The target is a lipoyl-binding domain-containing protein from Mycoplasmatota.

Target sequence: MKLYKINVNGKSYEVEVESIEEIESKPVLKKQEPKEESKTNVLAPMQGKITTLNVKVGTTVKKGDVLMVLEAMKLENDILCPVDGYVRQLLIKENDQVEINQLMLVIG

Starting nanobody binder, numbered sequentially along the chain: QVQLQESGGGLVQAGGSLRLSCAASGNSISGFLVGWYRQAPGKEREFVAGIKRSRTGYADSVKGRFTISRDNAKNTVYLQMNSLKPEDTAVYYCAALDFGYYKPYWGQGTQVTVSS

In silico complex, binder last:
């Protein structure tokens, strides 16, 4: 499945397309693709070290929960849960070094 | 969106001082994690100093010599570099991160050259 992001007056929109993108968005009249279950990737916002990990696969989480602590720029930063759900995948462990945009976990 | 502009780099003799500025435009960075990195020729980019609100952190190699500070009214972060050494020669980059956006902003860099 491919989604287009377009910016209109400073707002970003995701546009569904008939075929998959990355790339190609086309206007569709009354078609609605089946939605994926709510999945949210949590990516590392900066390179750093995971100093505390508060969750495991299967943990139930709420928006705002502290999932982990990322040490970046020698300062500890809470990584907050962006949505309610549960941890589907956990791709890092405590003391791991992560790079910017590295996938850390998936919430479903 | 945030754009960052570094200034204050230049040539200085060992033992001297420079003050780098990282001026932000487009949005306030007062709640951001903001910091300085540097990259010397042939070396990887390395962390220098960071600030988030009132908390600061420093690389061991610069503790006691460098001070990071911010002026929220000017939307600017500073790096005061004292007792400079030839080993401090590098391009210095400002980075700012709002964890809500998962996208760091980087400046273009400013050259600091410390002659012996």
């Amino acid at each position: 499945m491919k989604l287009y992001k377009i910016n209109v007056n400073g707002k970003s929109y995701e546009v569904e397309v008939e075929s998959i993108e990355e790339i190609e968005s086309k206007p569709v009249l009354k078609k609605q693709e089946p939605k994926e279950e709510s999945k949210t990737n949590v990516l590392a916002p900066m390179q750093g070290k995971i100093t505390t990990l508060n969750v495991k696969v299967g943990t139930t989480v709420k928006k705002g929960d502290v999932l982990m602590v990322l040490e970046a720029m020698k300062l500890e930063n809470d990584i907050l849960c962006p949505v309610d759900g549960y941890v589907r995948q956990l791709l890092i462990k405590e003391n791991d070094q992560v790079e910017i945009n590295q996938l850390m976990l998936v919430i479903g | 969106q945030v754009q960052l502009q570094e200034s204050g780099g230049g040539l200085v003799q060992a033992g001297g001082s420079l003050r780098l500025s990282c001026a932000a435009s487009g949005n306030s960075i007062s709640g951001f994690l903001v910091g300085w990195y540097r990259q010397a020729p042939g070396k990887e980019r390395e962390f220098v100093a960071g600030i988030k609100r009132s908390r600061t952190g420093y690389a061991d190699s610069v503790k006691g010599r460098f001070t990071i500070s911010r002026d929220n009214a000017k939307n600017t972060v500073y790096l005061q570099m004292n007792s400079l050494k030839p080993e401090d020669t590098a391009v210095y980059y400002c980075a700012a991160l709002d964890f809500g956006y998962y996208k760091p902003y980087w400046g273009q860099g400013t050259q600091v050259t410390v002659s012996s």

Every structure and outcome described here is a model prediction, not an experimental result.

## Mutant 1: P104K

In this binder, P104K is predicted to reduce binding sharply. P104, in the binder's CDR3 loop, rests against the target's M46 and I100, whereas the lysine mutant cannot be placed on the target with confidence. A charged side chain is probably a poor partner for these two nonpolar residues. The starting design is kept.

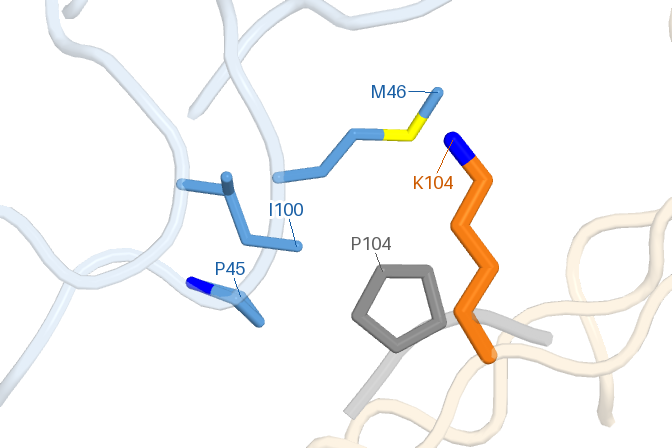
P104K near target P45, M46 and I100, with the old side chain in gray, the new one in orange and target residues in blue. Each close-up shows one of several predicted models, with close polar atoms joined by dashes; only those that persist from model to model count as bonds in the text.

## Mutant 2: G35A and L97F

What G35A with L97F does to predicted binding, relative to the starting design, is reduce it. G35 in CDR1 grazes target M73, and L97 in CDR3 lies against target P45 and M46. The mutant has no reliable bound structure. Both swaps add bulk, so crowding is plausible, though either could be responsible.

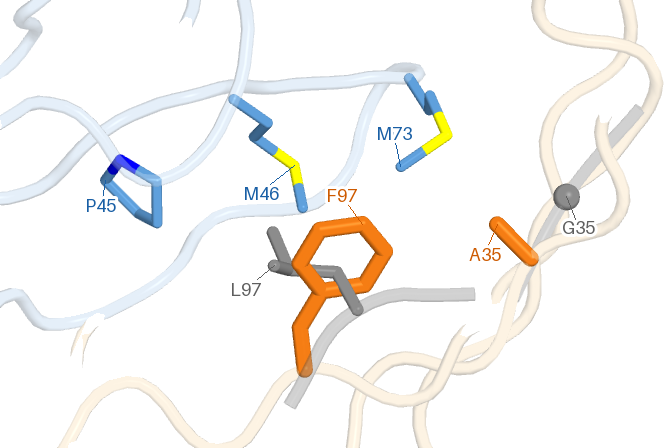
L97F and G35A with target P45, M46 and M73.

## Mutant 3: F32M and P104L

For F32M with P104L, the computed verdict is strongly beneficial. Position 32 in CDR1 makes no lasting target contact with either side chain. L104 keeps the proline's contact with target I100 but not with M46, while binder Y37 loses target M46 and binder F99 loses target I79.

Leucine suits a nonpolar patch, but these contacts do not explain so large a gain, and neither swap is tested alone. Both are carried forward in what is now the best design so far.

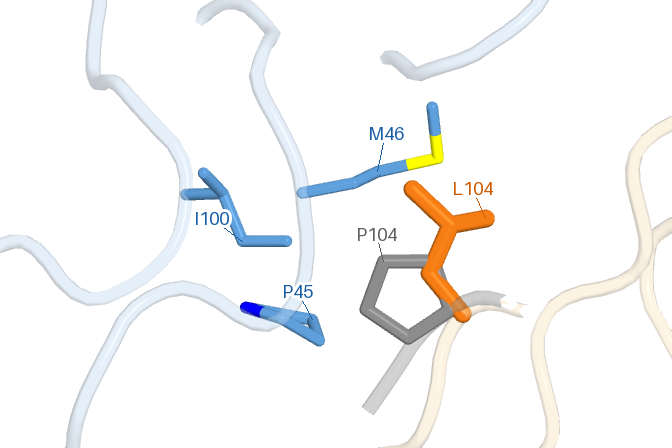
P104L beside target P45, M46 and I100.

## Mutant 4: G50F and G57W

G50F with G57W greatly weakens predicted binding. Both glycines belong to CDR2 and lie at the fringe of target M73 and L75, with G57 also near target K74. The model finds no convincing complex for the mutant. Glycine lets a backbone approach a surface closely, and two large rings may prevent that approach.

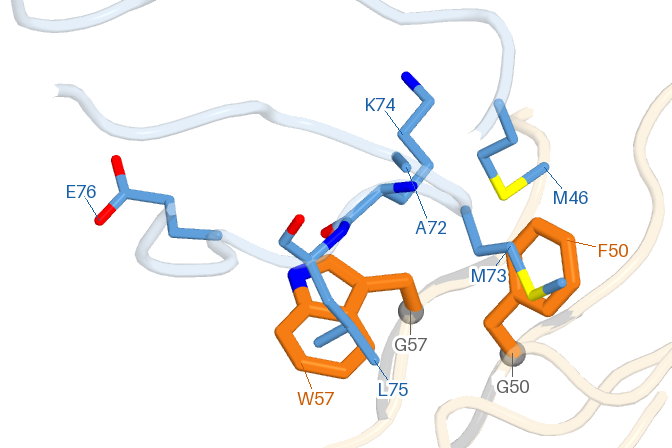
G57W and G50F laid onto the earlier design's pose, near target M73, K74 and L75.

## Mutant 5: I51F and L97I

The mutant carrying I51F and L97I behaves in the model as a badly compromised binder. I51 in CDR2 only brushes target L75, while L97 sits against target P45 and M46. With both swaps, the binding position becomes uncertain. Isoleucine matches leucine in size but branches closer to the backbone, which could spoil the fit, as could the added ring at 51.

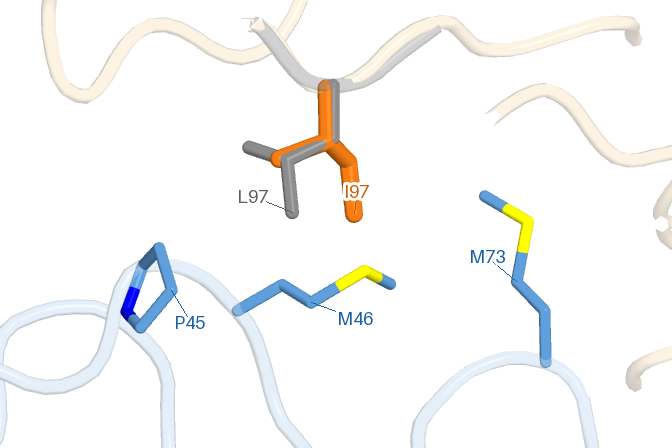
L97I laid onto the earlier design's pose, with target P45, M46 and M73.

## Mutant 6: F99G

Predicted binding, given F99G, drops steeply. The ring of F99 in CDR3 lies against target P45 and N77, and glycine keeps neither contact. Elsewhere, binder D60 gains a salt bridge to target K74, though binder K63 brings a like charge near that same lysine. This single swap suggests that position 99 needs a side chain to cover the target, and perhaps to steady the loop.

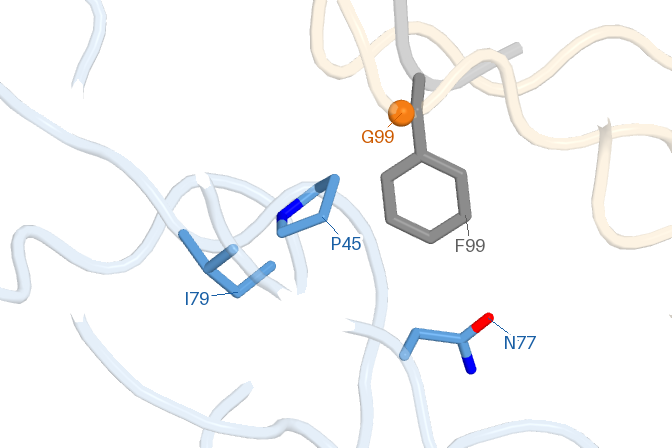
F99G with target P45, N77 and I79.

## Mutant 7: G35V and T56D

In this binder, G35V with T56D is expected to reduce binding severely. G35 is only just in reach of target M73, as is T56 in CDR2 of target L75, and the mutant yields no trustworthy complex. Valine may crowd the methionine, or aspartate may sit badly beside the leucine; the pair cannot distinguish these explanations.

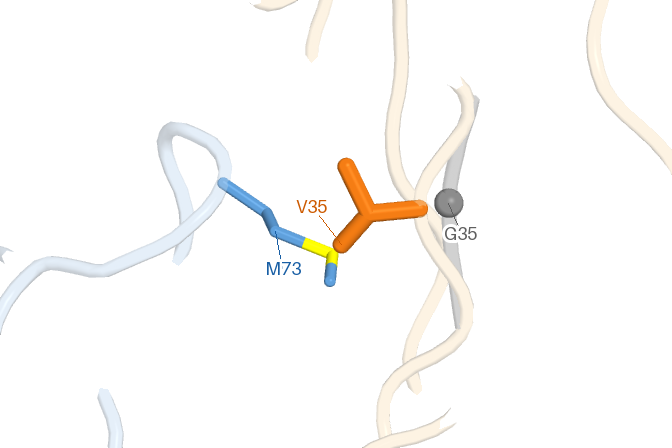
G35V laid onto the earlier design's pose, beside target M73.

## Mutant 8: L33F and G57F

What L33F with G57F does to computed binding, relative to the best design so far, is reduce it greatly. L33 in CDR1 nestles against target A72, M73 and L75, and G57 skirts the same stretch. The mutant has no dependable placement. Phenylalanine is nonpolar like much of this surface, so size and shape are the likelier problem at one or both positions.

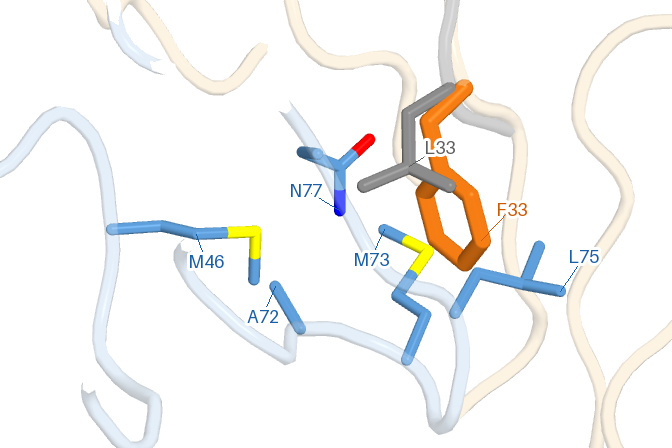
L33F laid onto the earlier design's pose, among target A72, M73, L75 and N77.

## Mutant 9: G35D

For G35D, the predicted verdict is strongly detrimental. The glycine's light contact with target M73 gives way to a complex that cannot be modelled confidently. Here position 35 changes alone. Aspartate adds both volume and charge beside a nonpolar side chain, and the earlier alanine and valine mutants are consistent with there being little room.

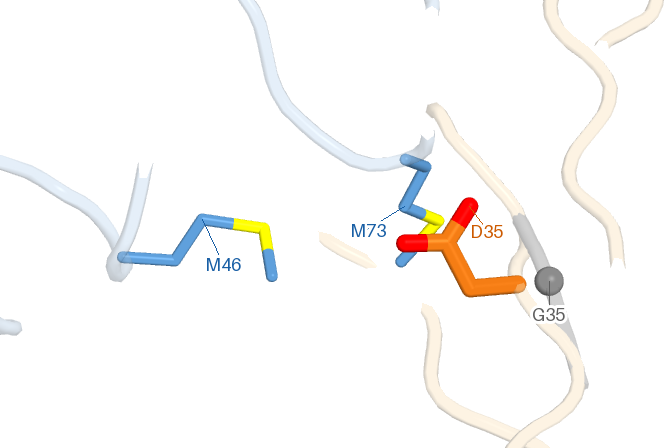
G35D laid onto the earlier design's pose, near target M46 and M73.

## Mutant 10: Y102W and L104I

Y102W with L104I greatly weakens modelled binding. Y102 in CDR3 contacts target P45, while tryptophan spreads across target V42, L43, P45 and I79 and hydrogen-bonds to the L43 backbone. I104 gives up the leucine's contact with target I100 and merely skims P45 and M46. Binder Y37 and F99 regain target M46 and I79, respectively.

The loss at I100 may matter, but the contacts do not readily explain the result. A broader interface need not be a better one.

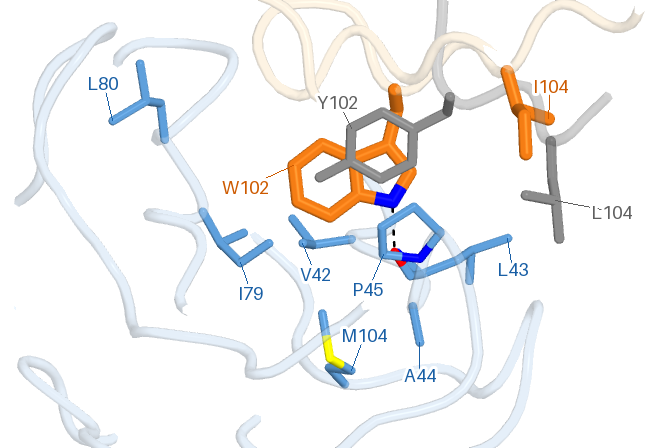
Y102W and L104I with target V42, L43, P45 and I79.

## Mutant 11: I51S and Y58R

The mutant carrying I51S and Y58R behaves in the model as a compromised binder. These CDR2 positions remain marginal to the interface, 51 near target L75 and 58 near target K74. Binder D60 gains a salt bridge to K74, and binder Y102 a hydrogen bond to the backbone of target L80. These gains leave the decline unexplained, although serine could weaken the binder's own core and arginine could repel K74.

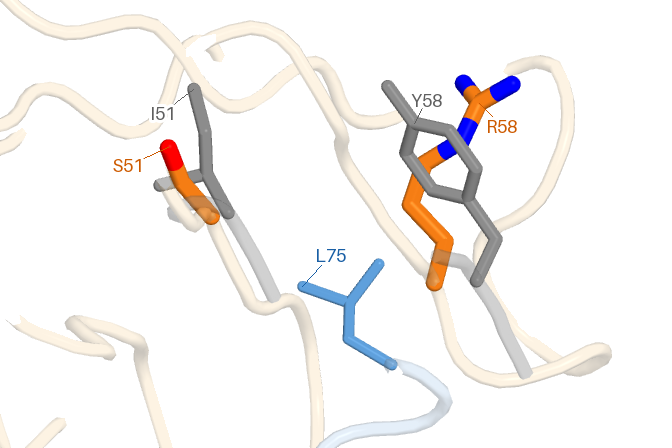
I51S and Y58R with target L75.

## Mutant 12: G35F and Y102I

Computed binding, given G35F and Y102I, drops a long way. G35 borders target M73 and Y102 leans on target P45, but the mutant settles into no credible complex. A ring at 35 may well be too large for the space, although the loss of the tyrosine could also contribute.

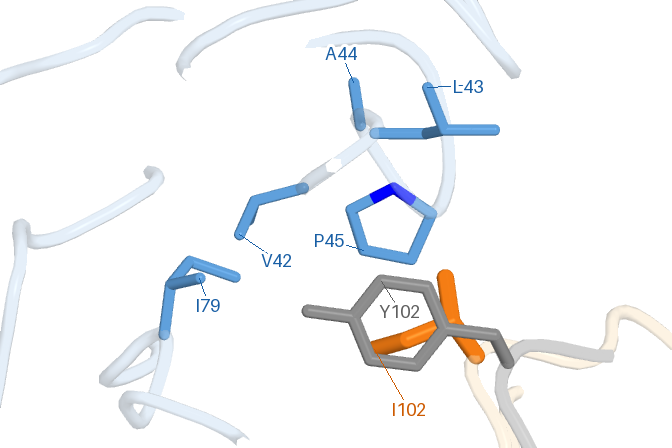
Y102I laid onto the earlier design's pose, near target L43, P45 and I79.

## Mutant 13: K52H and G57I

In this binder, K52H with G57I is predicted to reduce binding sharply. K52 in CDR2 hydrogen-bonds to target N77, and G57 lies lightly along target M73, K74 and L75. How the mutant would dock is unclear. Histidine may be too short to replace the lysine's bond, and isoleucine may obstruct the close approach at 57.

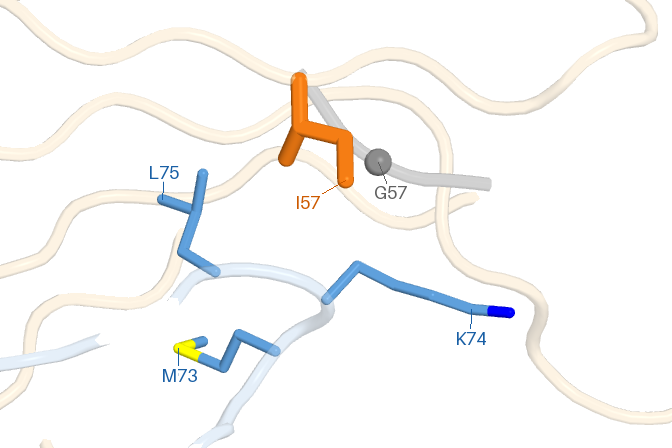
G57I beside target M73, K74 and L75.

## Mutant 14: L33I and F99L

What L33I with F99L does to predicted binding, compared with the best design so far, is reduce it greatly. I33 keeps target M73 and picks up N77, but loses A72 and L75. L99 retains the phenylalanine's contacts with target P45 and N77. The altered contacts point toward position 33, where leucine's branching may fit better, but this pair does not isolate it.

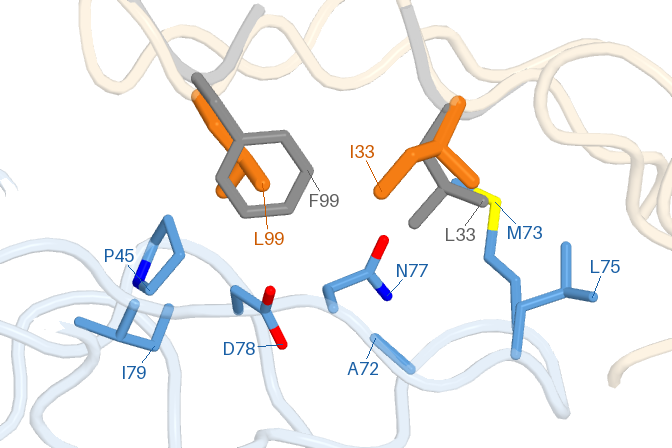
L33I and F99L with target P45, A72, M73, L75 and N77.

## Mutant 15: G57R

For G57R, the computed verdict is detrimental. Arginine makes fuller contact with target K74 and L75 than glycine does, and binder Y102 gains a hydrogen bond to the backbone of target L80. Yet the swap also puts a positive charge beside K74. Its flexibility may let arginine fit where the tryptophan, phenylalanine and isoleucine mutants find no clear pose, but none improves on glycine.

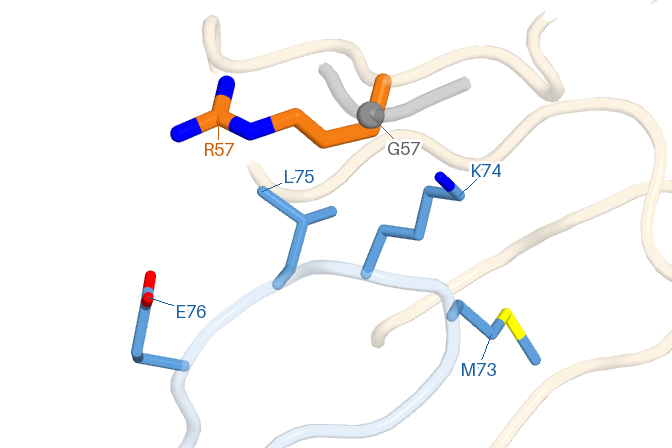
G57R with target M73, K74, L75 and E76.

## Mutant 16: S54D and F99L

S54D with F99L improves predicted binding. Position 54 in CDR2 has no persistent target contact before or after, and L99 holds target P45 while losing N77. The contacts do not account for the gain, and neither swap can take sole credit. Still, leucine is evidently acceptable at 99 here, which adds to the suspicion of L33I in mutant 14. Both swaps join the best design so far.

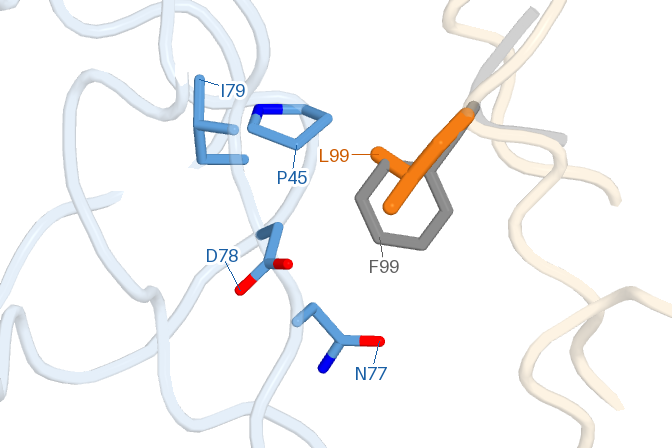
F99L with target P45, N77 and I79.

## Mutant 17: L97I and Y102I

The mutant carrying L97I and Y102I behaves in the model as a severely compromised binder. In the best design so far, Y102 lies against target L43 and P45 and hydrogen-bonds to the L43 backbone. Isoleucine keeps the nonpolar contacts, but its side chain cannot form that bond. I97 keeps target M46 and trades P45 for M73, while binder L33 loses target L75. The missing bond and the shifted fit could both contribute.

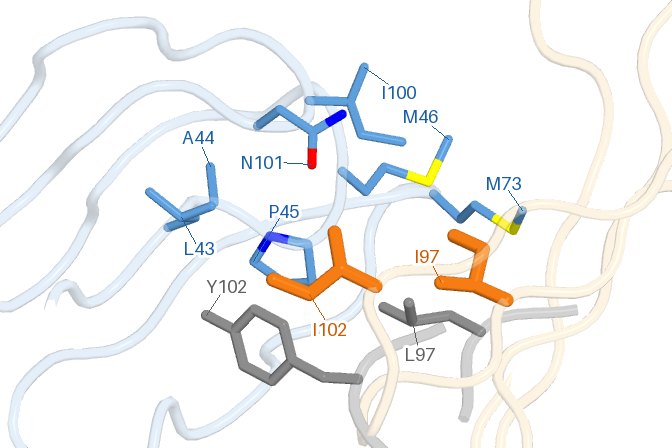
Y102I and L97I with target L43, P45, M46 and M73.

## Mutant 18: Y101A

Predicted binding, given Y101A, rises. This CDR3 position has no sustained contact with the target as either tyrosine or alanine, so direct contacts offer no explanation. Removing the ring may help the loop adopt a shape that suits its contacting neighbours. The swap is carried forward in the best design so far.

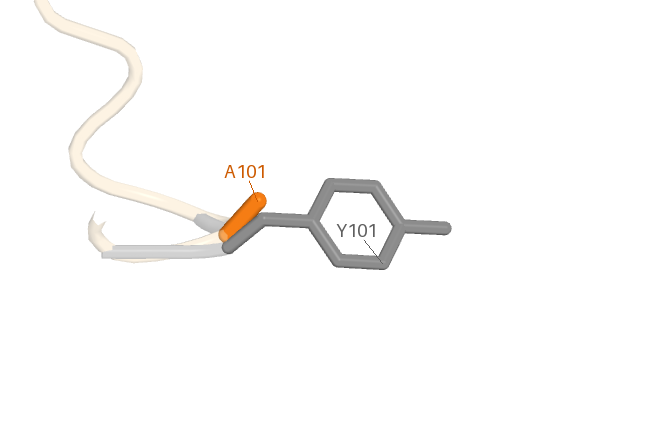
Y101A, with no target residue close enough to be drawn.

## Mutant 19: Y58L

In this binder, Y58L is predicted to leave binding essentially unchanged. Y58 has only a glancing contact with target K74, whereas L58 hydrogen-bonds to it through the binder's backbone. Such a bond needs no particular side chain, and it brings no evident advantage. The swap is not kept.

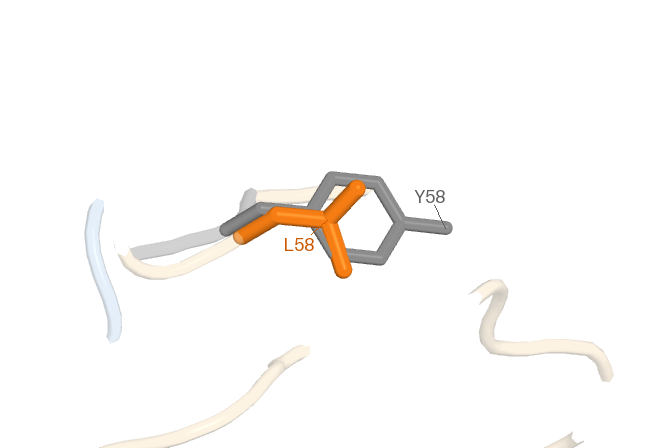
Y58L, with no target residue close enough to be drawn.

## What the target wants

The best design overall is mutant 18, which carries F32M, S54D, F99L, Y101A and P104L. It is predicted to bind far better than the starting design, with a confidently modelled interface.

Final sequence: QVQLQESGGGLVQAGGSLRLSCAASGNSISGMLVGWYRQAPGKEREFVAGIKRDRTGYADSVKGRFTISRDNAKNTVYLQMNSLKPEDTAVYYCAALDLGAYKLYWGQGTQVTVSS

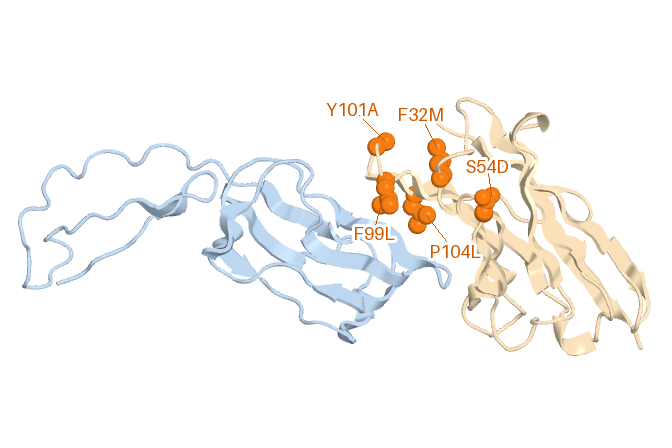
The whole final complex, with the target in pale blue, the binder in pale orange and side chains that differ from the start as orange spheres.

The predictions favor closely fitted nonpolar side chains over two target patches. At the first, binder L33 covers target A72, M73 and L75, while framework residues Y37 and F47 also meet M73, and F47 reaches K74. At the second, binder L97 covers target P45 and M46, L99 meets P45 and N77, and L104 now rests on M46. Polar contacts complete the interface: binder K52 hydrogen-bonds to target N77, binder Y102 lies against target L43 and P45 while bonding to the L43 backbone, and binder D60 forms a salt bridge with target K74.

On the binder, the predictions favor keeping glycine at 35 and 57 and a nonpolar side chain at 99, and avoiding lysine at 104. Paired swaps suggest, less firmly, keeping G50, K52 and Y102, and preferring leucine to isoleucine or phenylalanine at 33 and 97. Extra bulk and extra contacts are poor guides to predicted binding here, while a position away from the target, such as 101, can gain from a smaller side chain.